Side-chain edits in a nanobody against a large polyvalent protein associated domain-containing protein

The nanobody covered a surface of its target, a large polyvalent protein associated domain-containing protein, where strands met helices and adjoining loops. The strands presented a mix of polar, charged and nonpolar residues, and the helices mostly hydrophobic ones. Every structure and statement about binding here came from computation, with nothing measured experimentally.

Target sequence: MERYTYEITFTRLDGQPDEIQQHTSEELARECFRLFDEPDSAEMYSKIEFSRHDWETGMDEILETMTF

Starting nanobody: EVQLLESGGGLVQAGDSLRLSCAASGRTLLILVLGWFRQAPGKEREFVAAIATLTDDTYYADSVKGRFTISRDNAKNTVYLQMNSLKPEDTAIYYCAASLNYLGGLWPPEGNYNYWGQGTQVTVSS

Modelled complex:
């Protein structure tokens, strides 16, 4: 198991459950997160949150957030 | 949401080749892994091949290595499965599947695929 995993959490405007991506690469996760910095995202999501989970400590850290 | 539509299935003879396609539409930026699974009559669905959308890394089941190739066309949001040297035991319904999980070194097990196509039948006669 990797020490860190990275999540991108998509809070939907239509009230359906969050969509969640999981990654082991911080760099690829950040690249993916930034692909959603575009106008269509505001039609689908109220928030997109990029975070890191540390499996040794159990702590979550929010790295970046987009709000719409 | 993501929609997946398979095509290219059919009836072929042992030794023939066949190319399956899977077109993805909807929120396709969410997809981190595209894969193929298959289910033969009376058997559990099994993994065939997968490709990671951000890296183009590929992974194959042992039973198809060297015969099948997964690839994709980024411009069309389409993934392909080239199936060569087909055998009667390759007969199955082939399903395209998409996952929002890419956890390096560990390709998503069947339960971690979020979206599934309806399947396309491949039949290989002896």
């Amino acid at each position: 198991m990797e020490r860190y995993t990275y999540e991108i959490t998509f809070t939907r405007l239509d009230g359906q459950p969050d969509e969640i991506q999981q990654h082991t690469s911080e760099e690829l996760a950040r690249e993916c997160f930034r692909l959603f910095d575009e106008p269509d995202s505001a039609e689908m999501y109220s928030k997109i949150e990029f975070s890191r989970h540390d499996w040794e400590t159990g702590m979550d850290e929010i790295l970046e957030t987009m709000t719409f | 949401e993501v929609q997946l539509l398979e095509s290219g299935g059919g009836l072929v003879q042992a030794g023939d080749s066949l190319r399956l396609s899977c077109a993805a539409s909807g929120r396709t930026l969410l997809i981190l892994v595209l894969g193929w699974f298959r289910q033969a009559p009376g058997k559990e669905r099994e993994f065939v091949a997968a490709i990671a959308t951000l890296t183009d890394d590929t992974y194959y089941a042992d039973s198809v290595k060297g015969r099948f190739t997964i690839s994709r066309d980024n411009a069309k949001n389409t993934v392909y499965l080239q199936m060569n040297s087909l055998k009667p035991e390759d007969t199955a319904i082939y399903y395209c599947a998409a996952s929002l999980n890419y956890l390096g070194g560990l390709w998503p097990p069947e339960g971690n695929y979020n979206y599934w196509g309806q399947g396309t039948q491949v039949t290989v006669s002896s």

Residues were numbered sequentially along each chain, without an antibody numbering scheme. Each mutant was made from, and compared with, the parent sequence, meaning the best nanobody up to that point.

Leu100Asn, in CDR3, weakened the modelled interaction. The leucine had rested against target Ile20 and Gln21 while its backbone hydrogen-bonded to that of Gln22. The mutant could not be placed reliably on the target, possibly because a polar amide replaced that nonpolar packing poorly.

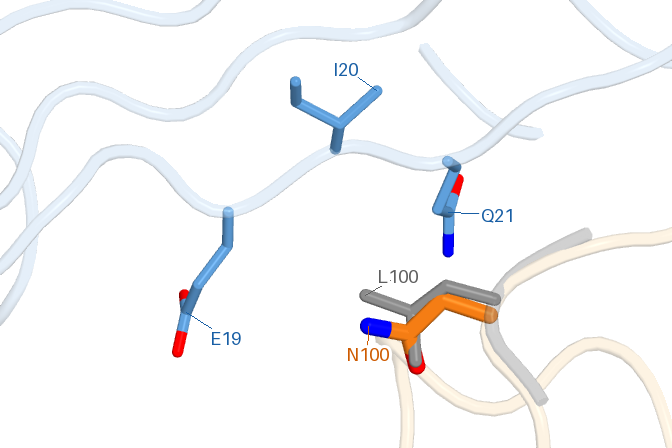
Leu100Asn near target Glu19, Ile20 and Gln21, with the old side chain in gray, the new one in orange and target residues in blue. Here and below, any dashes link polar atoms that lie close in one sampled model; a bond that most other predictions lack is treated as absent in the text.

Leu30Ala, in CDR1, gave a far poorer predicted binder. Leu30 had packed against target Phe10, Glu19 and Phe36 and made a backbone hydrogen bond to Gln21. No dependable binding geometry emerged with alanine, whose methyl group was probably too short to reach the aromatic rings.

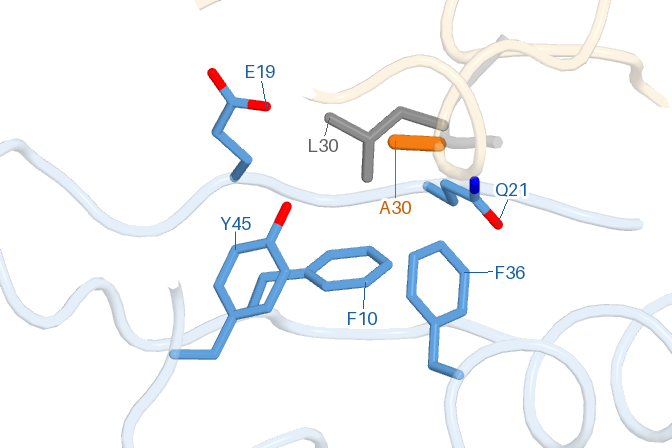
Leu30Ala with target Phe10, Glu19, Gln21 and Phe36.

With Leu30Asn, the modelled interaction became much weaker, and the nanobody's position was uncertain. Asparagine is close to leucine in size and branching but is polar, which suggested that the site by target Phe10 and Phe36 needed hydrophobicity as well as bulk.

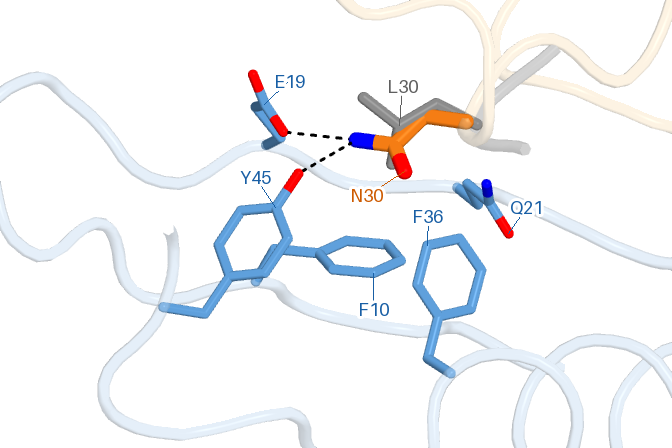
Leu30Asn beside target Phe10, Glu19, Gln21 and Phe36.

The predicted effect of Leu30Thr was strongly negative, and no trustworthy complex was obtained. Threonine is shorter than leucine, branches next to the backbone and carries a hydroxyl, so it probably could not reproduce the packing against the target's phenylalanines.

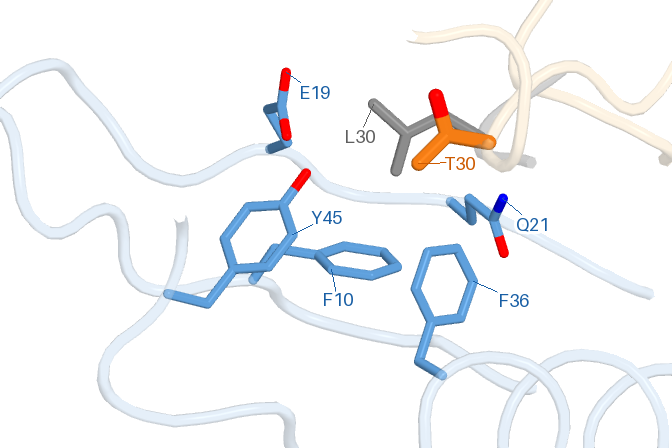
Leu30Thr near target Phe10, Glu19, Gln21 and Phe36.

Leu32Arg, in CDR1, made the modelled interaction far weaker. The leucine had lain against target Gln21 and His23. A long, charged side chain may have been hard to accommodate against this strand, although the mutant's placement was too uncertain to show it.

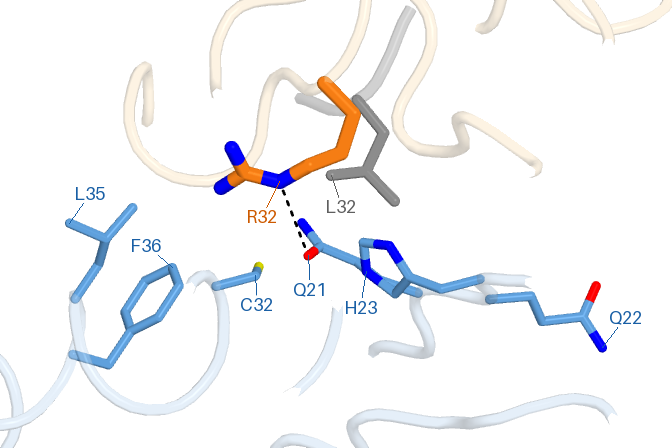
Leu32Arg with target Gln21, His23, Cys32, Leu35 and Phe36.

The mutant combining Leu30Ala with Leu54Asp, in CDR2, was a much poorer predicted binder and had no reliable bound arrangement. It lacked both the leucine by target Phe10 and the one that had touched target Leu28. Because Leu30Ala alone had already caused a large predicted loss, the aspartate's contribution could not be judged.

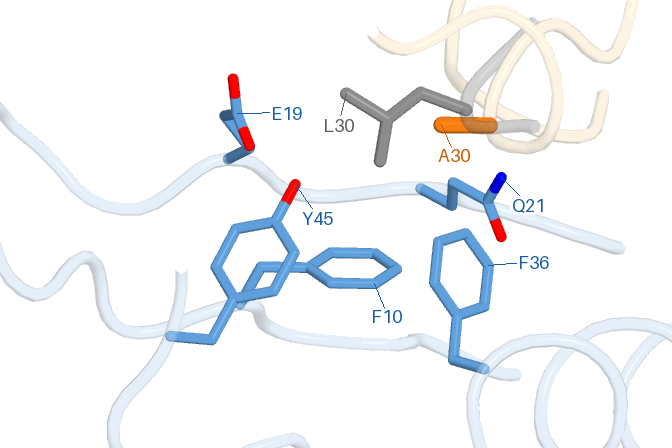
Leu30Ala, with the mutant overlaid on the parent's pose, near target Phe10, Glu19 and Phe36.

Tyr102Lys, in CDR3, had a negative predicted effect. The tyrosine's backbone had hydrogen-bonded to the backbones of target Gln22 and Thr24, whereas lysine kept only the Gln22 link. New hydrogen bonds from binder Leu29 to target Gln21 and from binder Asn101 to target Gln22 apparently did not compensate.

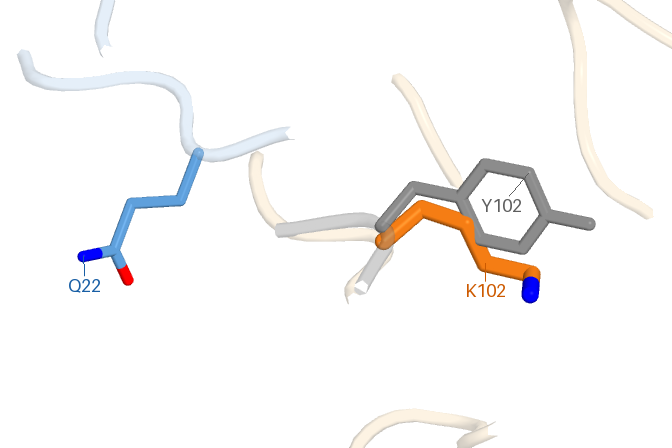
Tyr102Lys beside target Gln22.

Leu100Val produced a poorer predicted binder. Valine only grazed target Ile20, Gln21 and Gln22, losing leucine's packing and backbone hydrogen bond, although binder Asn101 gained a bond to the target's Gln22 backbone. Hydrophobicity alone thus seemed insufficient here, with length and branching also likely to matter.

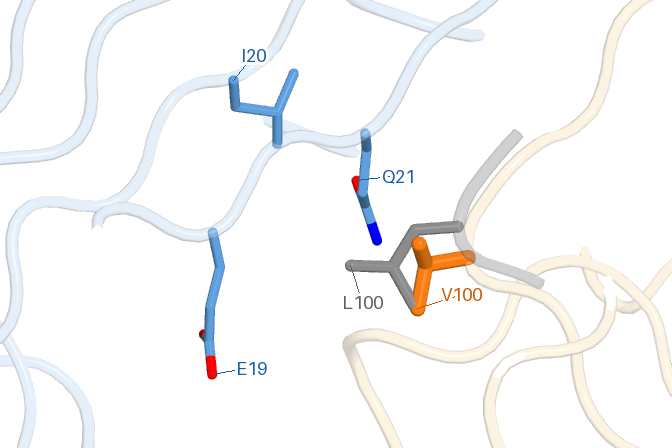
Leu100Val with target Glu19, Ile20 and Gln21.

Gly111Ser, in CDR3, left the modelled interaction essentially unchanged. Neither residue made lasting contact with the target, consistent with a position outside the interface. The edit was not retained.

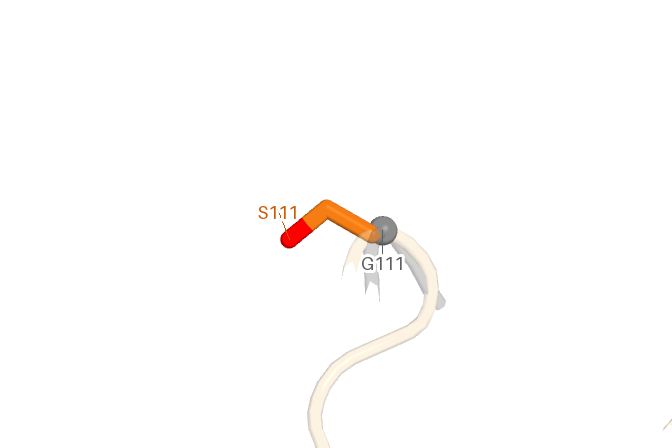
Gly111Ser, with no target residue near enough to be drawn.

The predicted effect of Arg27Ser, in CDR1, was about neutral. Arginine had formed a salt bridge with target Glu19 and touched Met44, but also sat near the positive charge of target Arg12. Serine merely brushed target Met44 and Tyr45. Losing an attraction and a repulsion together may have balanced out, and the parent sequence kept arginine.

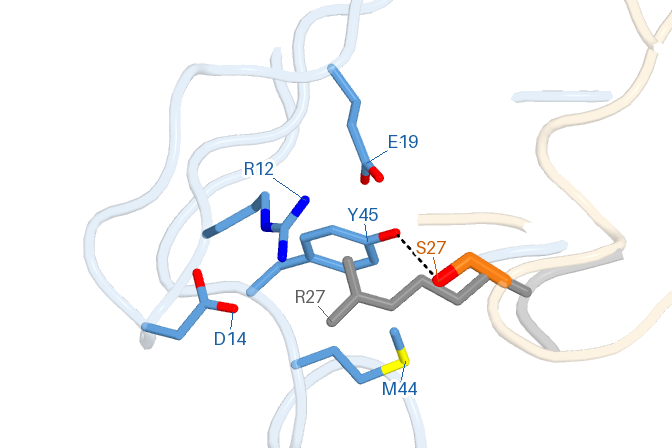
Arg27Ser among target Arg12, Glu19, Met44 and Tyr45.

Leu54Trp and Tyr102His together weakened the modelled interaction. Tryptophan packed against target Cys32 and Leu35 in place of Leu28, histidine preserved the backbone bonds to target Gln22 and Thr24, and binder Leu29 gained a backbone bond to target Gln21. These contacts did not explain the loss, and neither edit could be singled out.

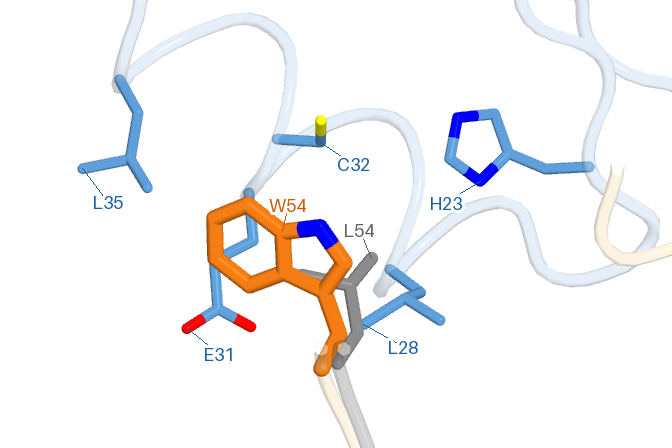
Leu54Trp with target Leu28, Cys32 and Leu35.

Leu29Trp, in CDR1, strengthened the modelled interaction, and this mutant became the parent sequence. Leucine had touched only target Phe36, while tryptophan also reached Met44 and hydrogen-bonded to Tyr45. Its broad ring and hydrogen-bond donor plausibly suited this hydrophobic patch bordered by a tyrosine.

Nearby, binder Arg27 exchanged its contact with target Met44 for packing against Arg12 and a hydrogen bond to Tyr45. Binder Leu30 lost contact with target Phe36, and binder Tyr102 took over from Leu54 against target Leu28.

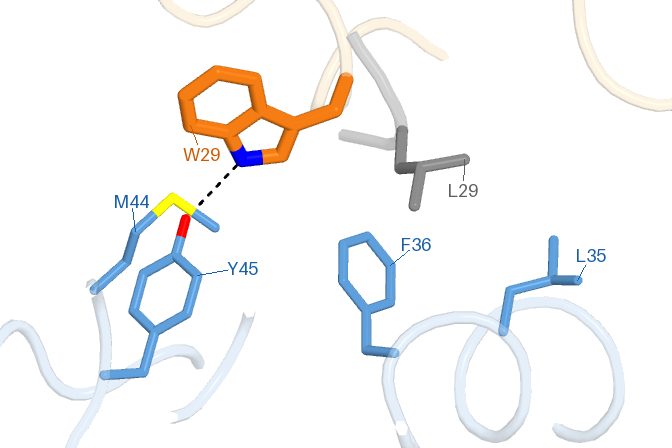
Leu29Trp beside target Leu35, Phe36, Met44 and Tyr45.

Tyr102Leu gave a better predicted binder and was carried forward. Leucine maintained the backbone bonds to target Gln22 and Thr24 but gave up tyrosine's contact with target Leu28. The aromatic ring therefore appeared dispensable, though the contacts did not account for the gain.

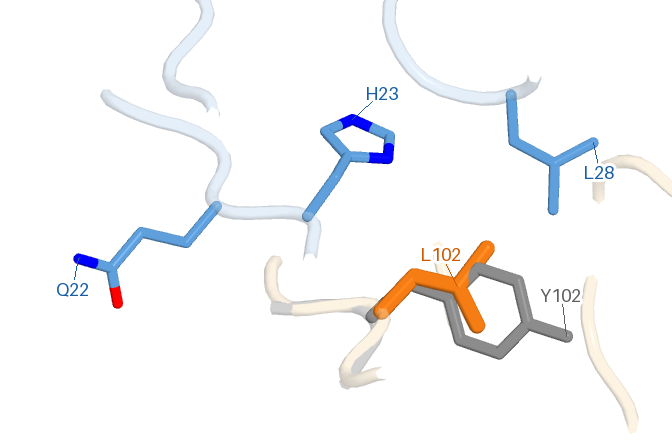
Tyr102Leu near target Gln22, His23 and Leu28.

Leu102Asn and Pro109Ser, both in CDR3, had a positive predicted effect, and both entered the parent sequence. Asparagine kept the same backbone bonds to target Gln22 and Thr24, and binder position 109 had no persistent target contact before or after. A change in the loop's preferred shape was possible, but the contacts revealed no cause and neither edit was tested alone.

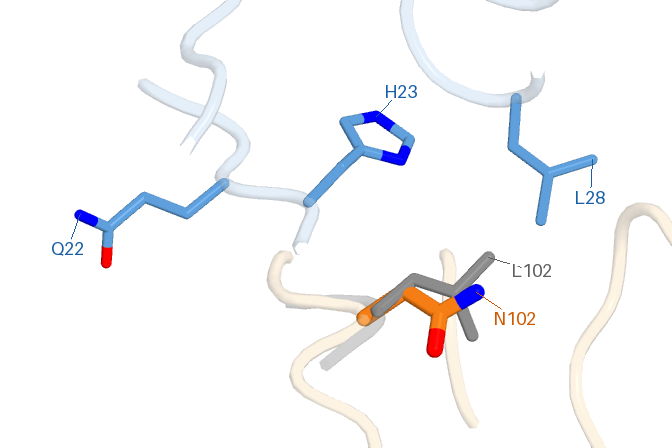
Leu102Asn with target Gln22, His23 and Leu28.

With Trp29Phe and Leu100Phe, the modelled interaction grew weaker. Binder Phe29 still lay against target Phe36 and Met44 but had no donor for the hydrogen bond to Tyr45. Binder Phe100 lost the backbone bond to target Gln22 and made only glancing contact with that strand. Either loss could have contributed, and neither edit was kept.

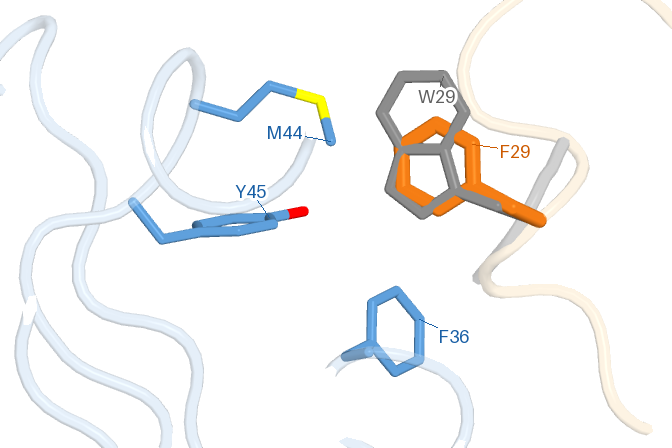
Trp29Phe beside target Phe36, Met44 and Tyr45.

Arg27Lys yielded a far poorer predicted binder. Lysine retained the salt bridge to target Glu19 and stayed near the like charge of target Arg12, but lost the packing against Arg12 and the hydrogen bond to Tyr45. Arginine's flat guanidinium group thus seemed to offer more than charge. Those contacts had appeared only with Leu29Trp, which might explain why serine had been tolerated earlier.

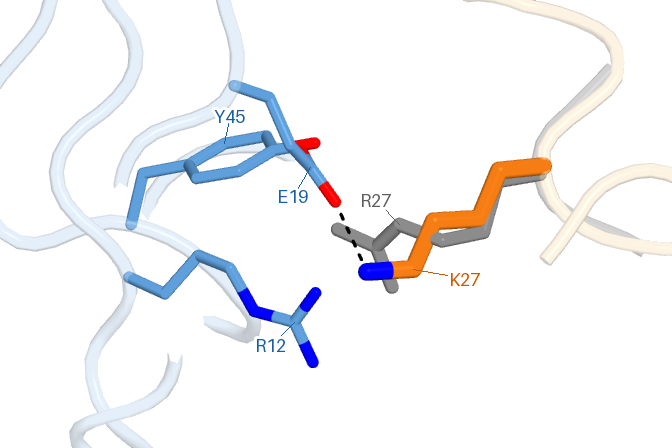
Arg27Lys with target Arg12, Glu19 and Tyr45.

Leu30Lys had a large negative predicted effect. Leucine had packed against target Phe10 and Glu19, with a backbone bond to Gln21, and the mutant could not be positioned with confidence. Despite the nearby glutamate, a charged group was probably ill suited to this site beside an aromatic ring.

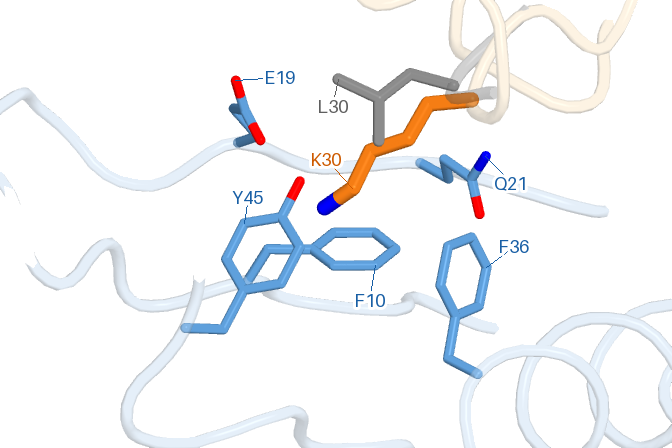
Leu30Lys, with the mutant overlaid on the parent's pose, near target Phe10, Glu19 and Gln21.

The best design overall carried Leu29Trp, Tyr102Asn (by way of leucine) and Pro109Ser. It was a far better predicted binder than the starting nanobody, and its interface was modelled with confidence.

Final nanobody: EVQLLESGGGLVQAGDSLRLSCAASGRTWLILVLGWFRQAPGKEREFVAAIATLTDDTYYADSVKGRFTISRDNAKNTVYLQMNSLKPEDTAIYYCAASLNNLGGLWPSEGNYNYWGQGTQVTVSS

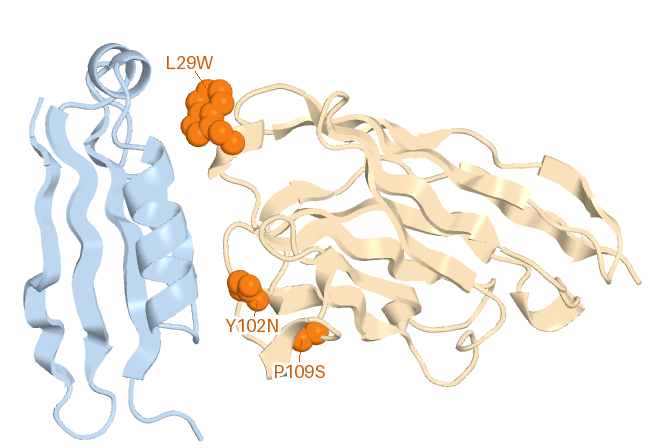
The final complex, with the target in pale blue, the binder in pale orange and side chains differing from the start as orange spheres.

Against this target, the predictions favored an interface carried by CDR1 side chains and CDR3 backbone pairing. In CDR1, they preferred tryptophan at 29 against target Phe36, Met44 and Tyr45, leucine at 30 against Phe10, and leucine at 32 against Gln21 and His23. With the tryptophan present, they also favored arginine at 27, linking target Glu19 and Tyr45. In CDR3, they favored leucine at 100 and a residue at 102 that preserved backbone bonds to target Gln22 and Thr24, the best tested being asparagine accompanied by serine at 109.

The predictions argued against small, polar or charged replacements at binder position 30, arginine at 32, lysine at 27 or 102, and asparagine or valine at 100. Phenylalanine at 29 and 100, histidine at 102 and the replacements at 54 were disfavored only in combinations, so their individual effects remained unresolved.